Minibinder substitutions against a MafI family immunity protein

The binder covered a mostly helical surface of a MafI family immunity protein from the Telluria group, where aromatic and aliphatic side chains lie among polar and largely acidic ones. All structures and binding outcomes described here were computed, and none was measured.

Target sequence: MLLEKAQDLLSPEVFQEHEITLTQMADFIEHNELGLAFVWLKSIAEESQWDSVELLNTLLLAAENMNRTDDGNALRQRLRELA

Starting minibinder, 94 residues: MTKKELKRKILRLLRELIYELYKIQKGPGEIDSEMLDDFADLMDEVKKDLEKGVKDLIERYGEVVKKQPIKEIREIIEKTIKKIVELVKESQSQ

Computed backbone of the complex, before any changes:
């Protein structure tokens, strides 16, 4: 699952820093609230790991899979800024 | 308080609200999934433009509360709105 793959790309420090948010994200995934899970994970990335090309590419693939066009556009723009 | 810090605090309050409403939905409550999505969309507006997003948030919260029949849900939403208004006022008083 792309969201779980993206979660695995968080550094150990970021993972520890956002433990509560990640627990809530897991609860959303368990109950098939995948849109909220995406929003939670993107929030973590925006706060703490917004320069990771591999993470952002994985989030972009997730946004495309979920037809989240605005999120996809924002992620593409950020990836262009990092190029 | 900086704009970046204010934005972060408001977004955390919105995440807390969404999760609290979601937890009610896991019980016997009747939360409209569209309402949770609407609050998530308001988070995106705040991310893009803090001042416009906060203004839209306050206006759209008013409409959501009017339509919500469940008292506990109205109270949770109103509590969050009050906290956000207080944060904005505090940031403007410095």
């Amino acid at each position: 699952m792309l969201l779980e793959k993206a979660q695995d790309l968080l550094s150990p420090e970021v993972f520890q820093e956002h433990e509560i948010t990640l627990t809530q994200m897991a609860d959303f995934i368990e109950h098939n609230e995948l849109g909220l899970a995406f929003v939670w994970l993107k929030s973590i990335a925006e706060e703490s790991q917004w320069d990771s090309v591999e993470l952002l590419n994985t989030l972009l693939l997730a946004a495309e899979n979920m037809n989240r066009t605005d999120d996809g556009n924002a992620l593409r723009q950020r990836l262009r800024e990092l190029a | 308080m900086t704009k970046k810090e204010l934005k972060r605090k408001i977004l955390r309050l919105l995440r807390e609200l969404i999760y609290e409403l979601y937890k009610i939905q896991k019980g016997p409550g009747e939360i409209d999934s569209e309402m949770l999505d609407d609050f998530a969309d308001l988070m995106d507006e705040v991310k893009k433009d803090l001042e416009k997003g906060v203004k839209d948030l306050i206006e759209r919260y008013g409409e959501v509360v009017k339509k919500q029949p469940i008292k506990e849900i109205r109270e949770i939403i109103e509590k969050t709105i009050k906290k956000i208004v207080e944060l904005v006022k505090e940031s403007q008083s410095q």

In the starting model, binder helix 1 presented Arg15, Ile18, Tyr19, Tyr22 and Lys26 to the target, and helix 2 presented Leu36, Met43, Asp44 and Lys47. Each candidate carried substitutions in the binder and was built on and compared with the baseline, meaning the best design up to that point.

Tyr22→Lys + Lys47→Arg gave a far poorer predicted binder. Tyr22 had hydrogen-bonded to target Asp27 and His31 while resting against Asp27, Phe28 and Glu33, and binder Lys47 had formed a salt bridge with target Glu46. The candidate could not be placed reliably on the target. Losing the tyrosine ring was a plausible cause, although the two substitutions were not separated.

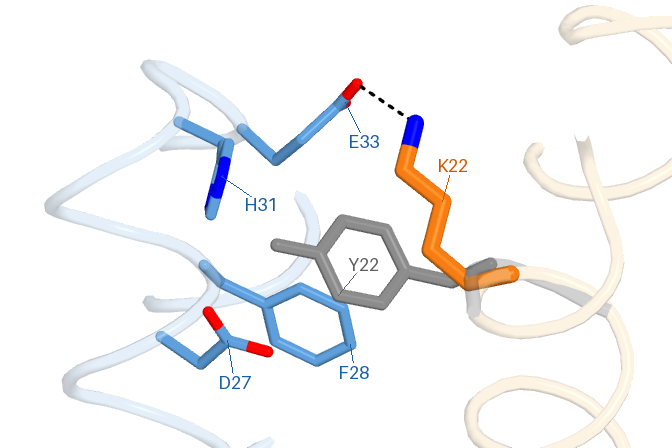
Tyr22→Lys is shown with the old side chain in gray, the new one in orange, and target Asp27, Phe28, His31 and Glu33 in blue. Only one of the repeated predictions is pictured each time, with dashes for its possible hydrogen bonds; the text follows the consensus of the predictions, so the two can differ.

With Arg15→Trp + Tyr19→Val, the design was a much poorer predicted binder. Arg15 had lain against target Trp40 and paired with Glu47, while Tyr19 had touched target Gln24 and Phe28 and hydrogen-bonded to Asp27. No dependable complex emerged. Tryptophan lacks arginine's charge and valine lacks tyrosine's reach and hydroxyl, so either could have contributed.

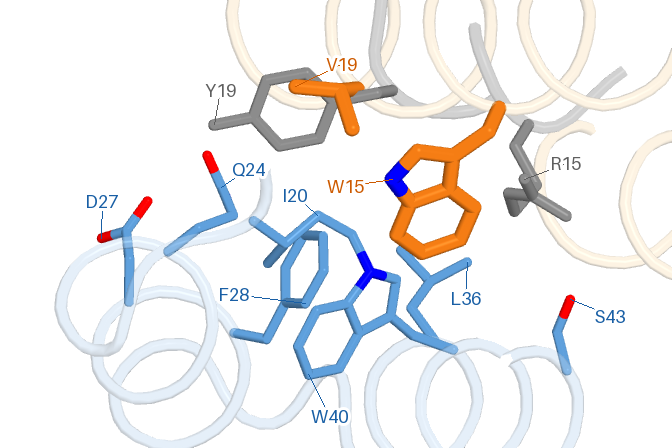
Arg15→Trp + Tyr19→Val is shown among target residues including Gln24, Asp27, Phe28 and Trp40.

Lys3→Leu + Lys26→Arg produced a better predicted binder and became the baseline. Position 3, in helix 1, had no lasting target contact before or after. Arg26 kept the lysine's salt bridge to target Asp27 and its packing against His31. The broad, flat guanidinium group may suit that pair, but the matching contacts did not explain the gain or assign it to either substitution.

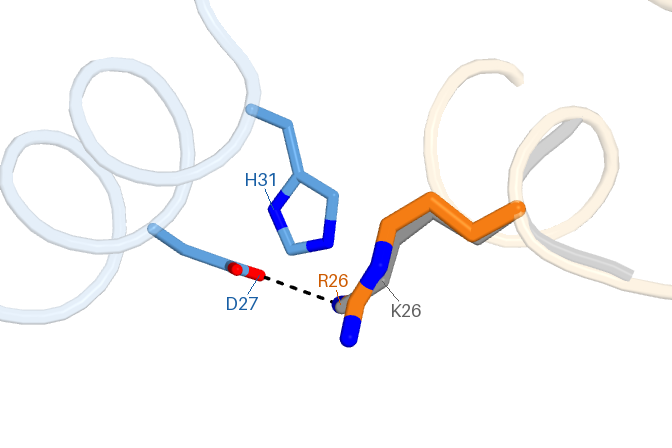
Lys26→Arg is shown beside target Asp27 and His31.

The candidate carrying Tyr19→Arg + Asp44→Thr was a far poorer predicted binder, and its position on the target was uncertain. Threonine removed a negative charge that had sat near target Asp71, which might have eased repulsion. Any such benefit was outweighed, perhaps because arginine could not replace the tyrosine ring against target Gln24 and Phe28.

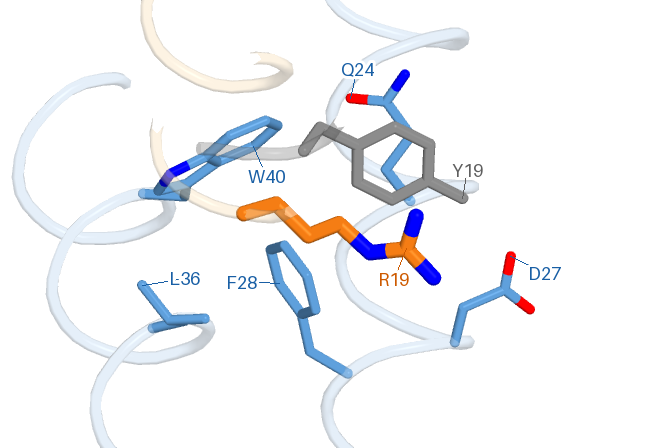
Tyr19→Arg appears with target Gln24, Asp27, Phe28, Leu36 and Trp40.

Arg15→Lys + Tyr22→Lys made a poorer predicted binder. Lys15 still lay against target Trp40 and hydrogen-bonded to Ser43, but lacked arginine's salt bridge to Glu47. Lys22 touched target Phe28 and Leu36 and paired with Glu33, giving up the hydrogen bonds to Asp27 and His31. Binder Ile18 and Met43 also lost contact with target Leu36 and Val39, respectively. New salt bridges from binder Arg8 to target Glu47 and from binder Arg26 to target Glu33 apparently did not compensate.

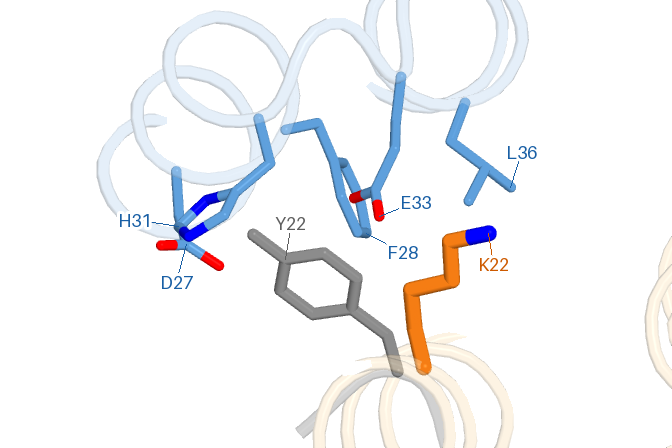
Tyr22→Lys is drawn with target Asp27, Phe28, His31, Glu33 and Leu36.

After Tyr22→Gln + Arg26→Pro, the candidate was a much poorer predicted binder, with no trustworthy bound arrangement. Both original side chains had engaged target Asp27 and His31. Glutamine can hydrogen-bond but has no aromatic face, and proline removes the positive charge and may distort helix 1.

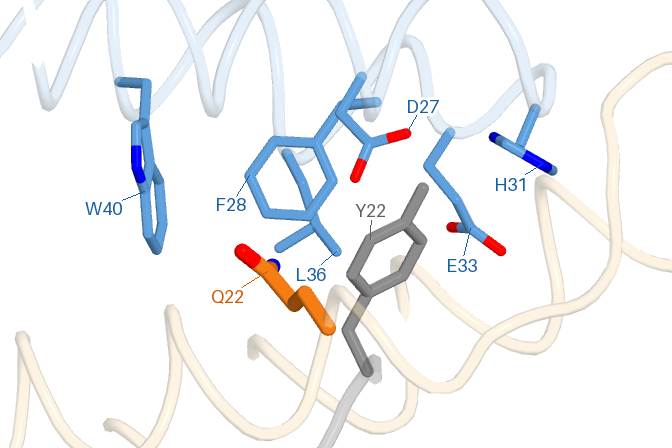
Tyr22→Gln is overlaid on the earlier design's pose, with target Asp27, Phe28, His31, Glu33, Leu36 and Trp40.

Tyr22→Arg alone yielded a far poorer predicted binder. Arg22 touched target Leu36 and, along with binder Arg26, formed a salt bridge to target Glu33. However, the tyrosine's contacts with target Asp27, Phe28 and His31 disappeared, as did packing by other binder residues on target Leu36 and Val39. This isolated substitution suggested that the site valued a hydrogen-bonding ring above additional charge pairing.

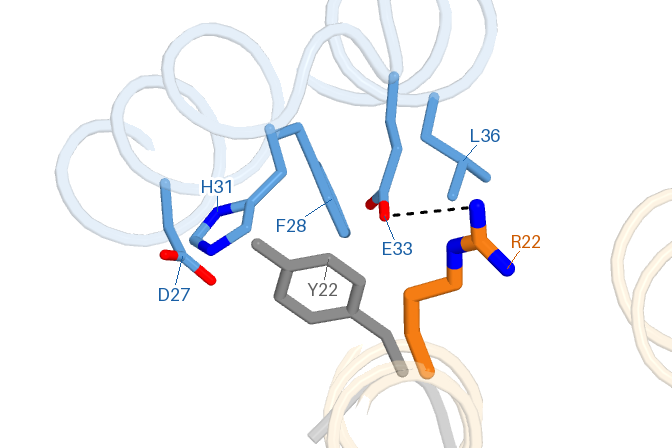
Tyr22→Arg is shown near target Asp27, Phe28, His31, Glu33 and Leu36.

Combining Tyr22→Lys + Lys47→Asn resulted in a poorer predicted binder. Lys22 again paired with target Glu33 and touched Phe28 and Leu36, without bonding to Asp27 or His31. Asn47 made a hydrogen bond to target Glu46 in place of the salt bridge, and binder Arg15 lost its pairing with target Glu47. The drop was smaller than for Tyr22→Lys + Lys47→Arg, though the baselines differed.

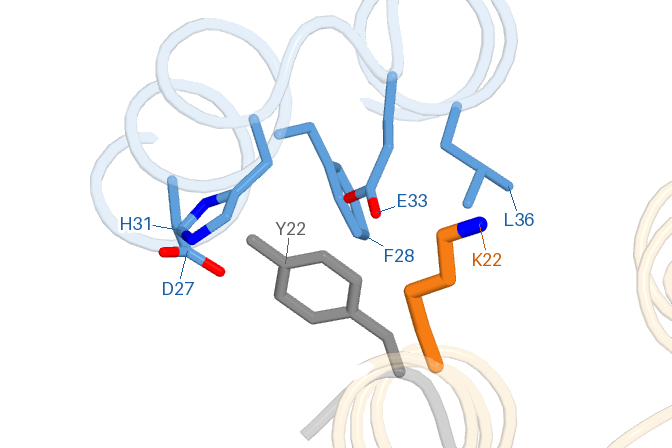
Target Asp27, Phe28, His31, Glu33 and Leu36 are drawn around Tyr22→Lys.

Met43→Lys + Ile84→Val left the design a far poorer predicted binder. Met43 had packed against target Val39, whereas Lys43 found no stable partner, and binder Ile18 and Tyr22 lost contacts with target Leu36 and Asp27, respectively. A charge may be unwelcome beside the nonpolar valine. Position 84, in helix 4, stayed off the interface, but an effect on the binder's own fold could not be excluded.

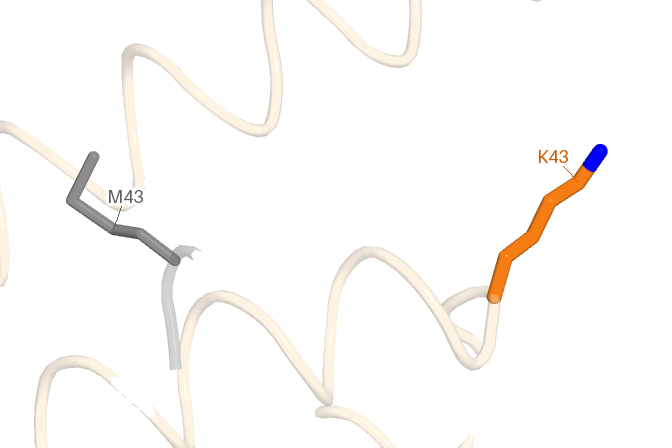
Met43→Lys is shown with the old binder laid onto the new pose and no target residue near enough to draw.

The Tyr19→Thr + Tyr22→Leu candidate was a much poorer predicted binder and could not be positioned with confidence. Both tyrosines had packed against target Phe28 and hydrogen-bonded to Asp27. Threonine's hydroxyl sits on a far shorter side chain and leucine offers only nonpolar bulk, so probably neither could fill that double role.

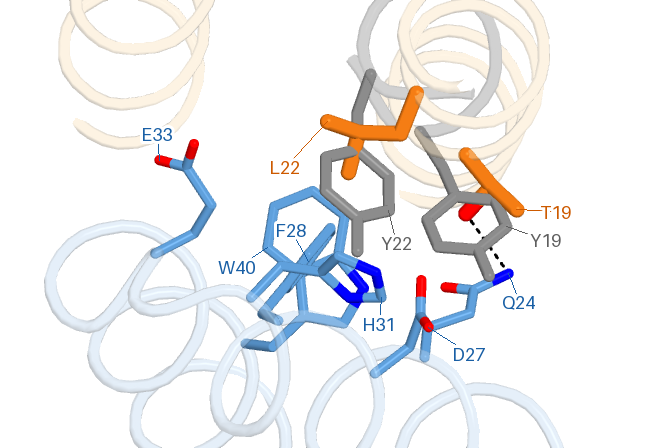
Tyr19→Thr + Tyr22→Leu appears with target Gln24, Asp27, Phe28, His31, Glu33 and Trp40.

Ile18→Leu + Lys47→Ala gave a far poorer predicted binder. Leu18 kept isoleucine's contact with target Trp40 but not Leu36, and Ala47 no longer reached target Glu46. Binder Tyr22 lost a hydrogen bond to target Asp27 and its packing on His31, and binder Met43 left target Val39, although binder Arg8 gained a salt bridge to target Glu47. Altered branching at 18, truncation at 47, or both may have unsettled the fit.

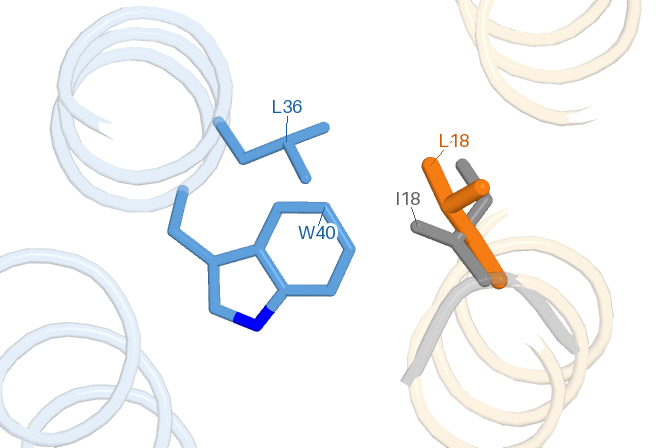
Ile18→Leu is shown beside target Leu36 and Trp40.

With Arg15→Phe + Met43→Trp, the result was a much poorer predicted binder for which no reliable complex was obtained. Phenylalanine could in principle pack against target Trp40, but could not keep arginine's salt bridge to Glu47. Tryptophan may also have been too bulky for the space methionine occupied beside target Val39.

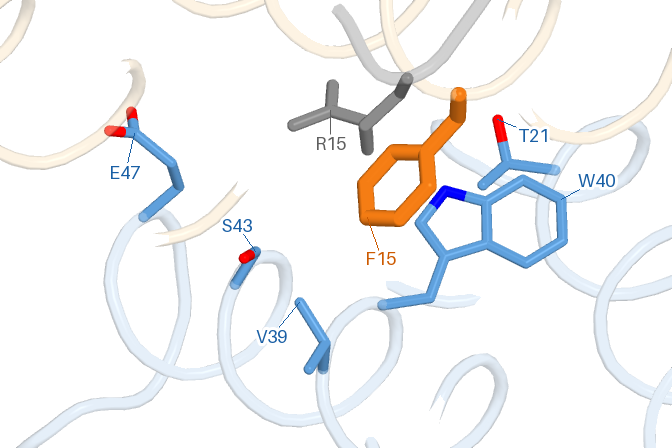
Arg15→Phe is drawn with target Thr21, Val39, Trp40, Ser43 and Glu47.

On its own, Arg26→His made a poorer predicted binder. Histidine preserved the packing against target His31 but lost the salt bridge to Asp27, as expected of a shorter, mostly neutral side chain. Binder Arg8 gained a pairing with target Glu47, yet the result pointed to a need for reach and positive charge at position 26.

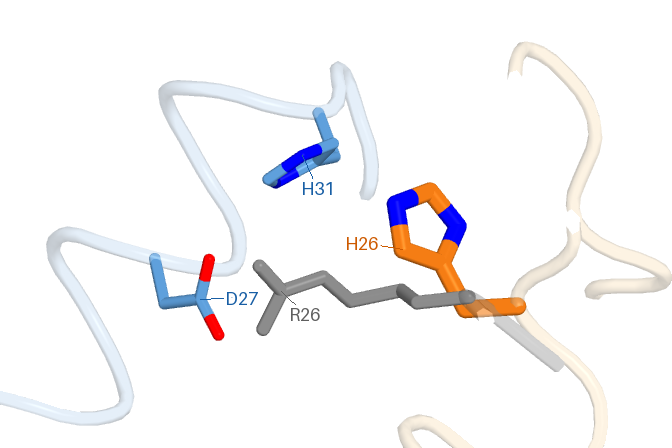
Arg26→His appears next to target Asp27 and His31.

The Lys47→Asp candidate was a poorer predicted binder. The salt bridge to target Glu46 gave way to two neighboring negative charges, and binder Tyr22 stopped packing against target His31. Repulsion from Glu46 was a likely cost, which a new salt bridge between binder Asp44 and target Lys42 seemingly did not repay.

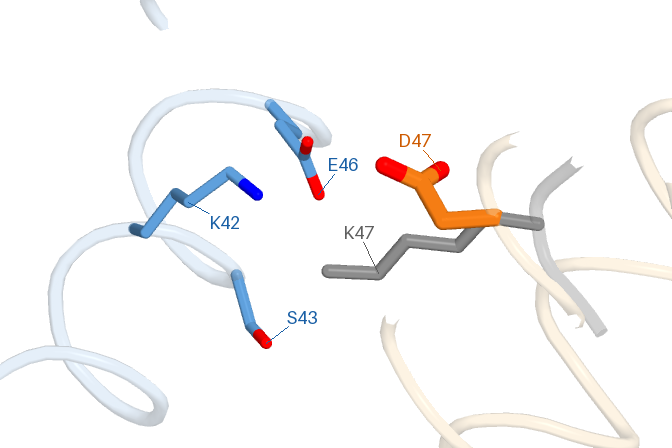
Lys47→Asp is shown with target Lys42, Ser43 and Glu46.

Lys47→Phe gave a better predicted binder and was carried into the baseline. Lysine had paired with target Glu46 but also sat near the like charge of target Lys42. Phenylalanine packed against Glu46 and reached target Trp50, so a neutral ring probably helped by adding contact while repelling neither charge. Elsewhere, binder Arg12 paired with target Glu17, and binder Arg15 touched target Thr21 and exchanged packing on Ser43 for a hydrogen bond. Binder Ile18 and Tyr22 lost packing on target Leu36 and His31, respectively, suggesting that those particular contacts were dispensable.

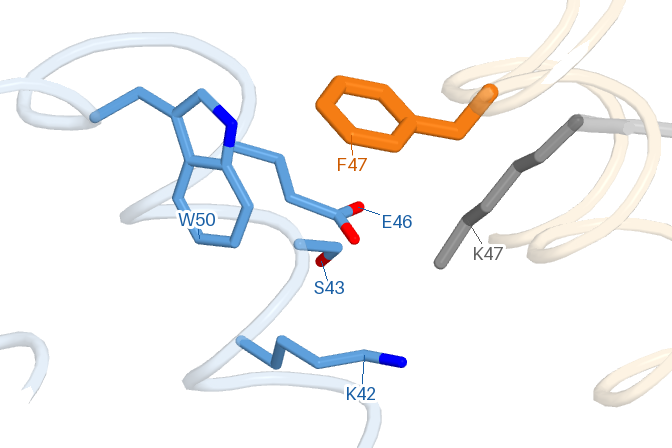
Lys47→Phe is shown with target Lys42, Ser43, Glu46 and Trp50.

The single substitution Tyr19→Asn produced a far poorer predicted binder, without a credible placement on the target. Asparagine is polar but was probably too small to cover target Gln24 and Phe28 while reaching Asp27. Here the cost could be assigned to position 19 alone, in keeping with the paired valine, arginine and threonine substitutions.

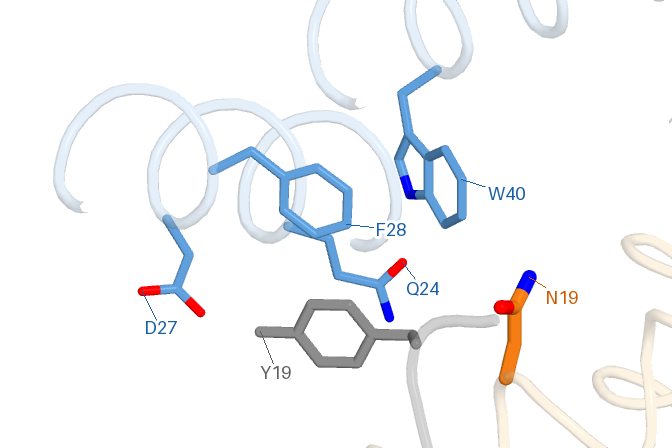
Tyr19→Asn is overlaid on the earlier design's pose, beside target Gln24, Asp27, Phe28 and Trp40.

Asp37→Glu + Ile73→Ala led to a poorer predicted binder. In helix 2, Asp37 had made no persistent contact, whereas Glu37 touched target Gly35 and Leu36 and paired with Arg68, while approaching the like charge of Glu33. Binder Arg26, Ser33 and Asp41 gained polar contacts, and binder Arg15 left target Thr21. The added contacts did not explain the decline. Repulsion may have contributed, or Ala73, off the interface in helix 4, may have weakened the fold.

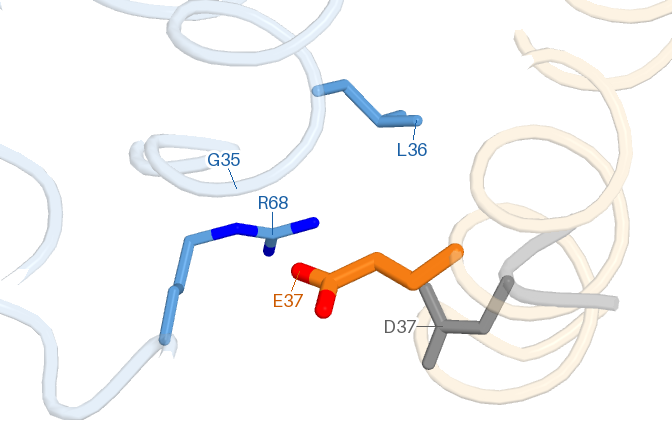
Asp37→Glu is drawn near target Gly35, Leu36 and Arg68.

With Ser33→His + Lys79→Glu, the candidate was a better predicted binder, and both substitutions were kept. Ser33, in helix 2, had lacked a consistent partner, while the larger histidine both hydrogen-bonded to and lay against target Glu33. Binder Met43 lost its contact with target Val39. Position 79, in helix 4, did not engage the target in either form. His33 offered the more direct explanation, but was never tested alone.

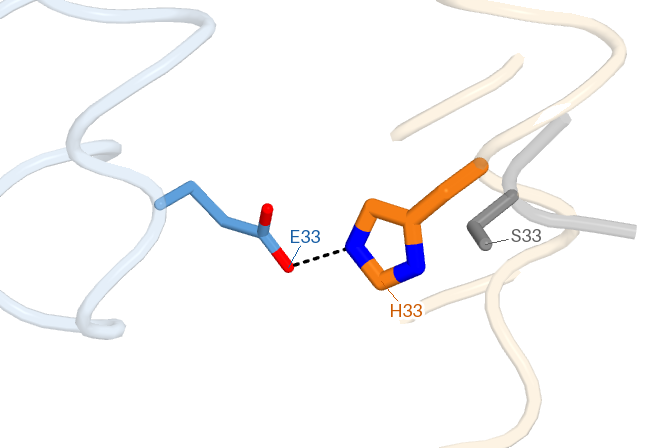
Ser33→His is shown beside target Glu33.

The best design overall carried Lys3→Leu + Lys26→Arg + Ser33→His + Lys47→Phe + Lys79→Glu. It was a far better predicted binder than the start, and its interface was modelled with confidence.

Final sequence: MTLKELKRKILRLLRELIYELYKIQRGPGEIDHEMLDDFADLMDEVFKDLEKGVKDLIERYGEVVKKQPIKEIREIIEETIKKIVELVKESQSQ

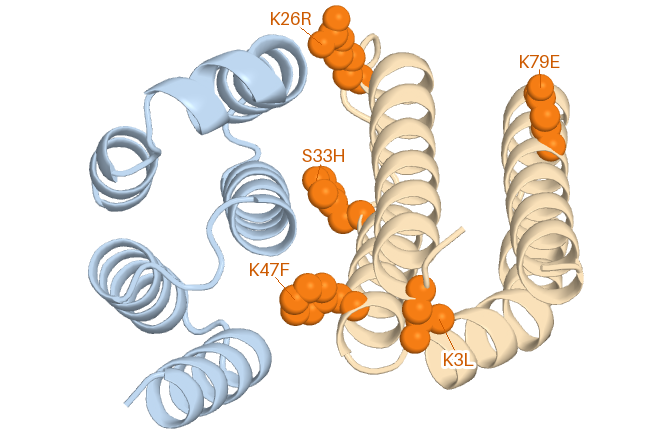
The whole final complex is shown with the target in pale blue, the binder in pale orange, and side chains that differ from the start as orange spheres.

On binder helix 1, the predictions favored tyrosines at 19 and 22, combining ring packing with hydrogen bonding. In the final model both lay against target Phe28, with Tyr19 bonded to target Asp27 and Tyr22 to target His31. They also favored a long, positive side chain at 26 facing target Asp27. Binder Arg15 and Ile18 covered target Trp40 and appeared worth keeping, although each was changed only alongside another residue. Binder arginines 8, 12 and 15 met target Glu47, with Arg12 also reaching target Glu17.

On helix 2, the predictions favored a neutral aromatic ring at 47 against target Glu46 and Trp50 and, less certainly, histidine at 33 against target Glu33. Binder Ala40 touched target Val39, and binder Asp44 paired with target Lys42. The changes to avoid were replacing either tyrosine, even in exchange for a salt bridge, removing the charge at 26, and placing an acid at 47. Lysine or tryptophan at 43 was also suspect, on the weaker evidence of paired substitutions.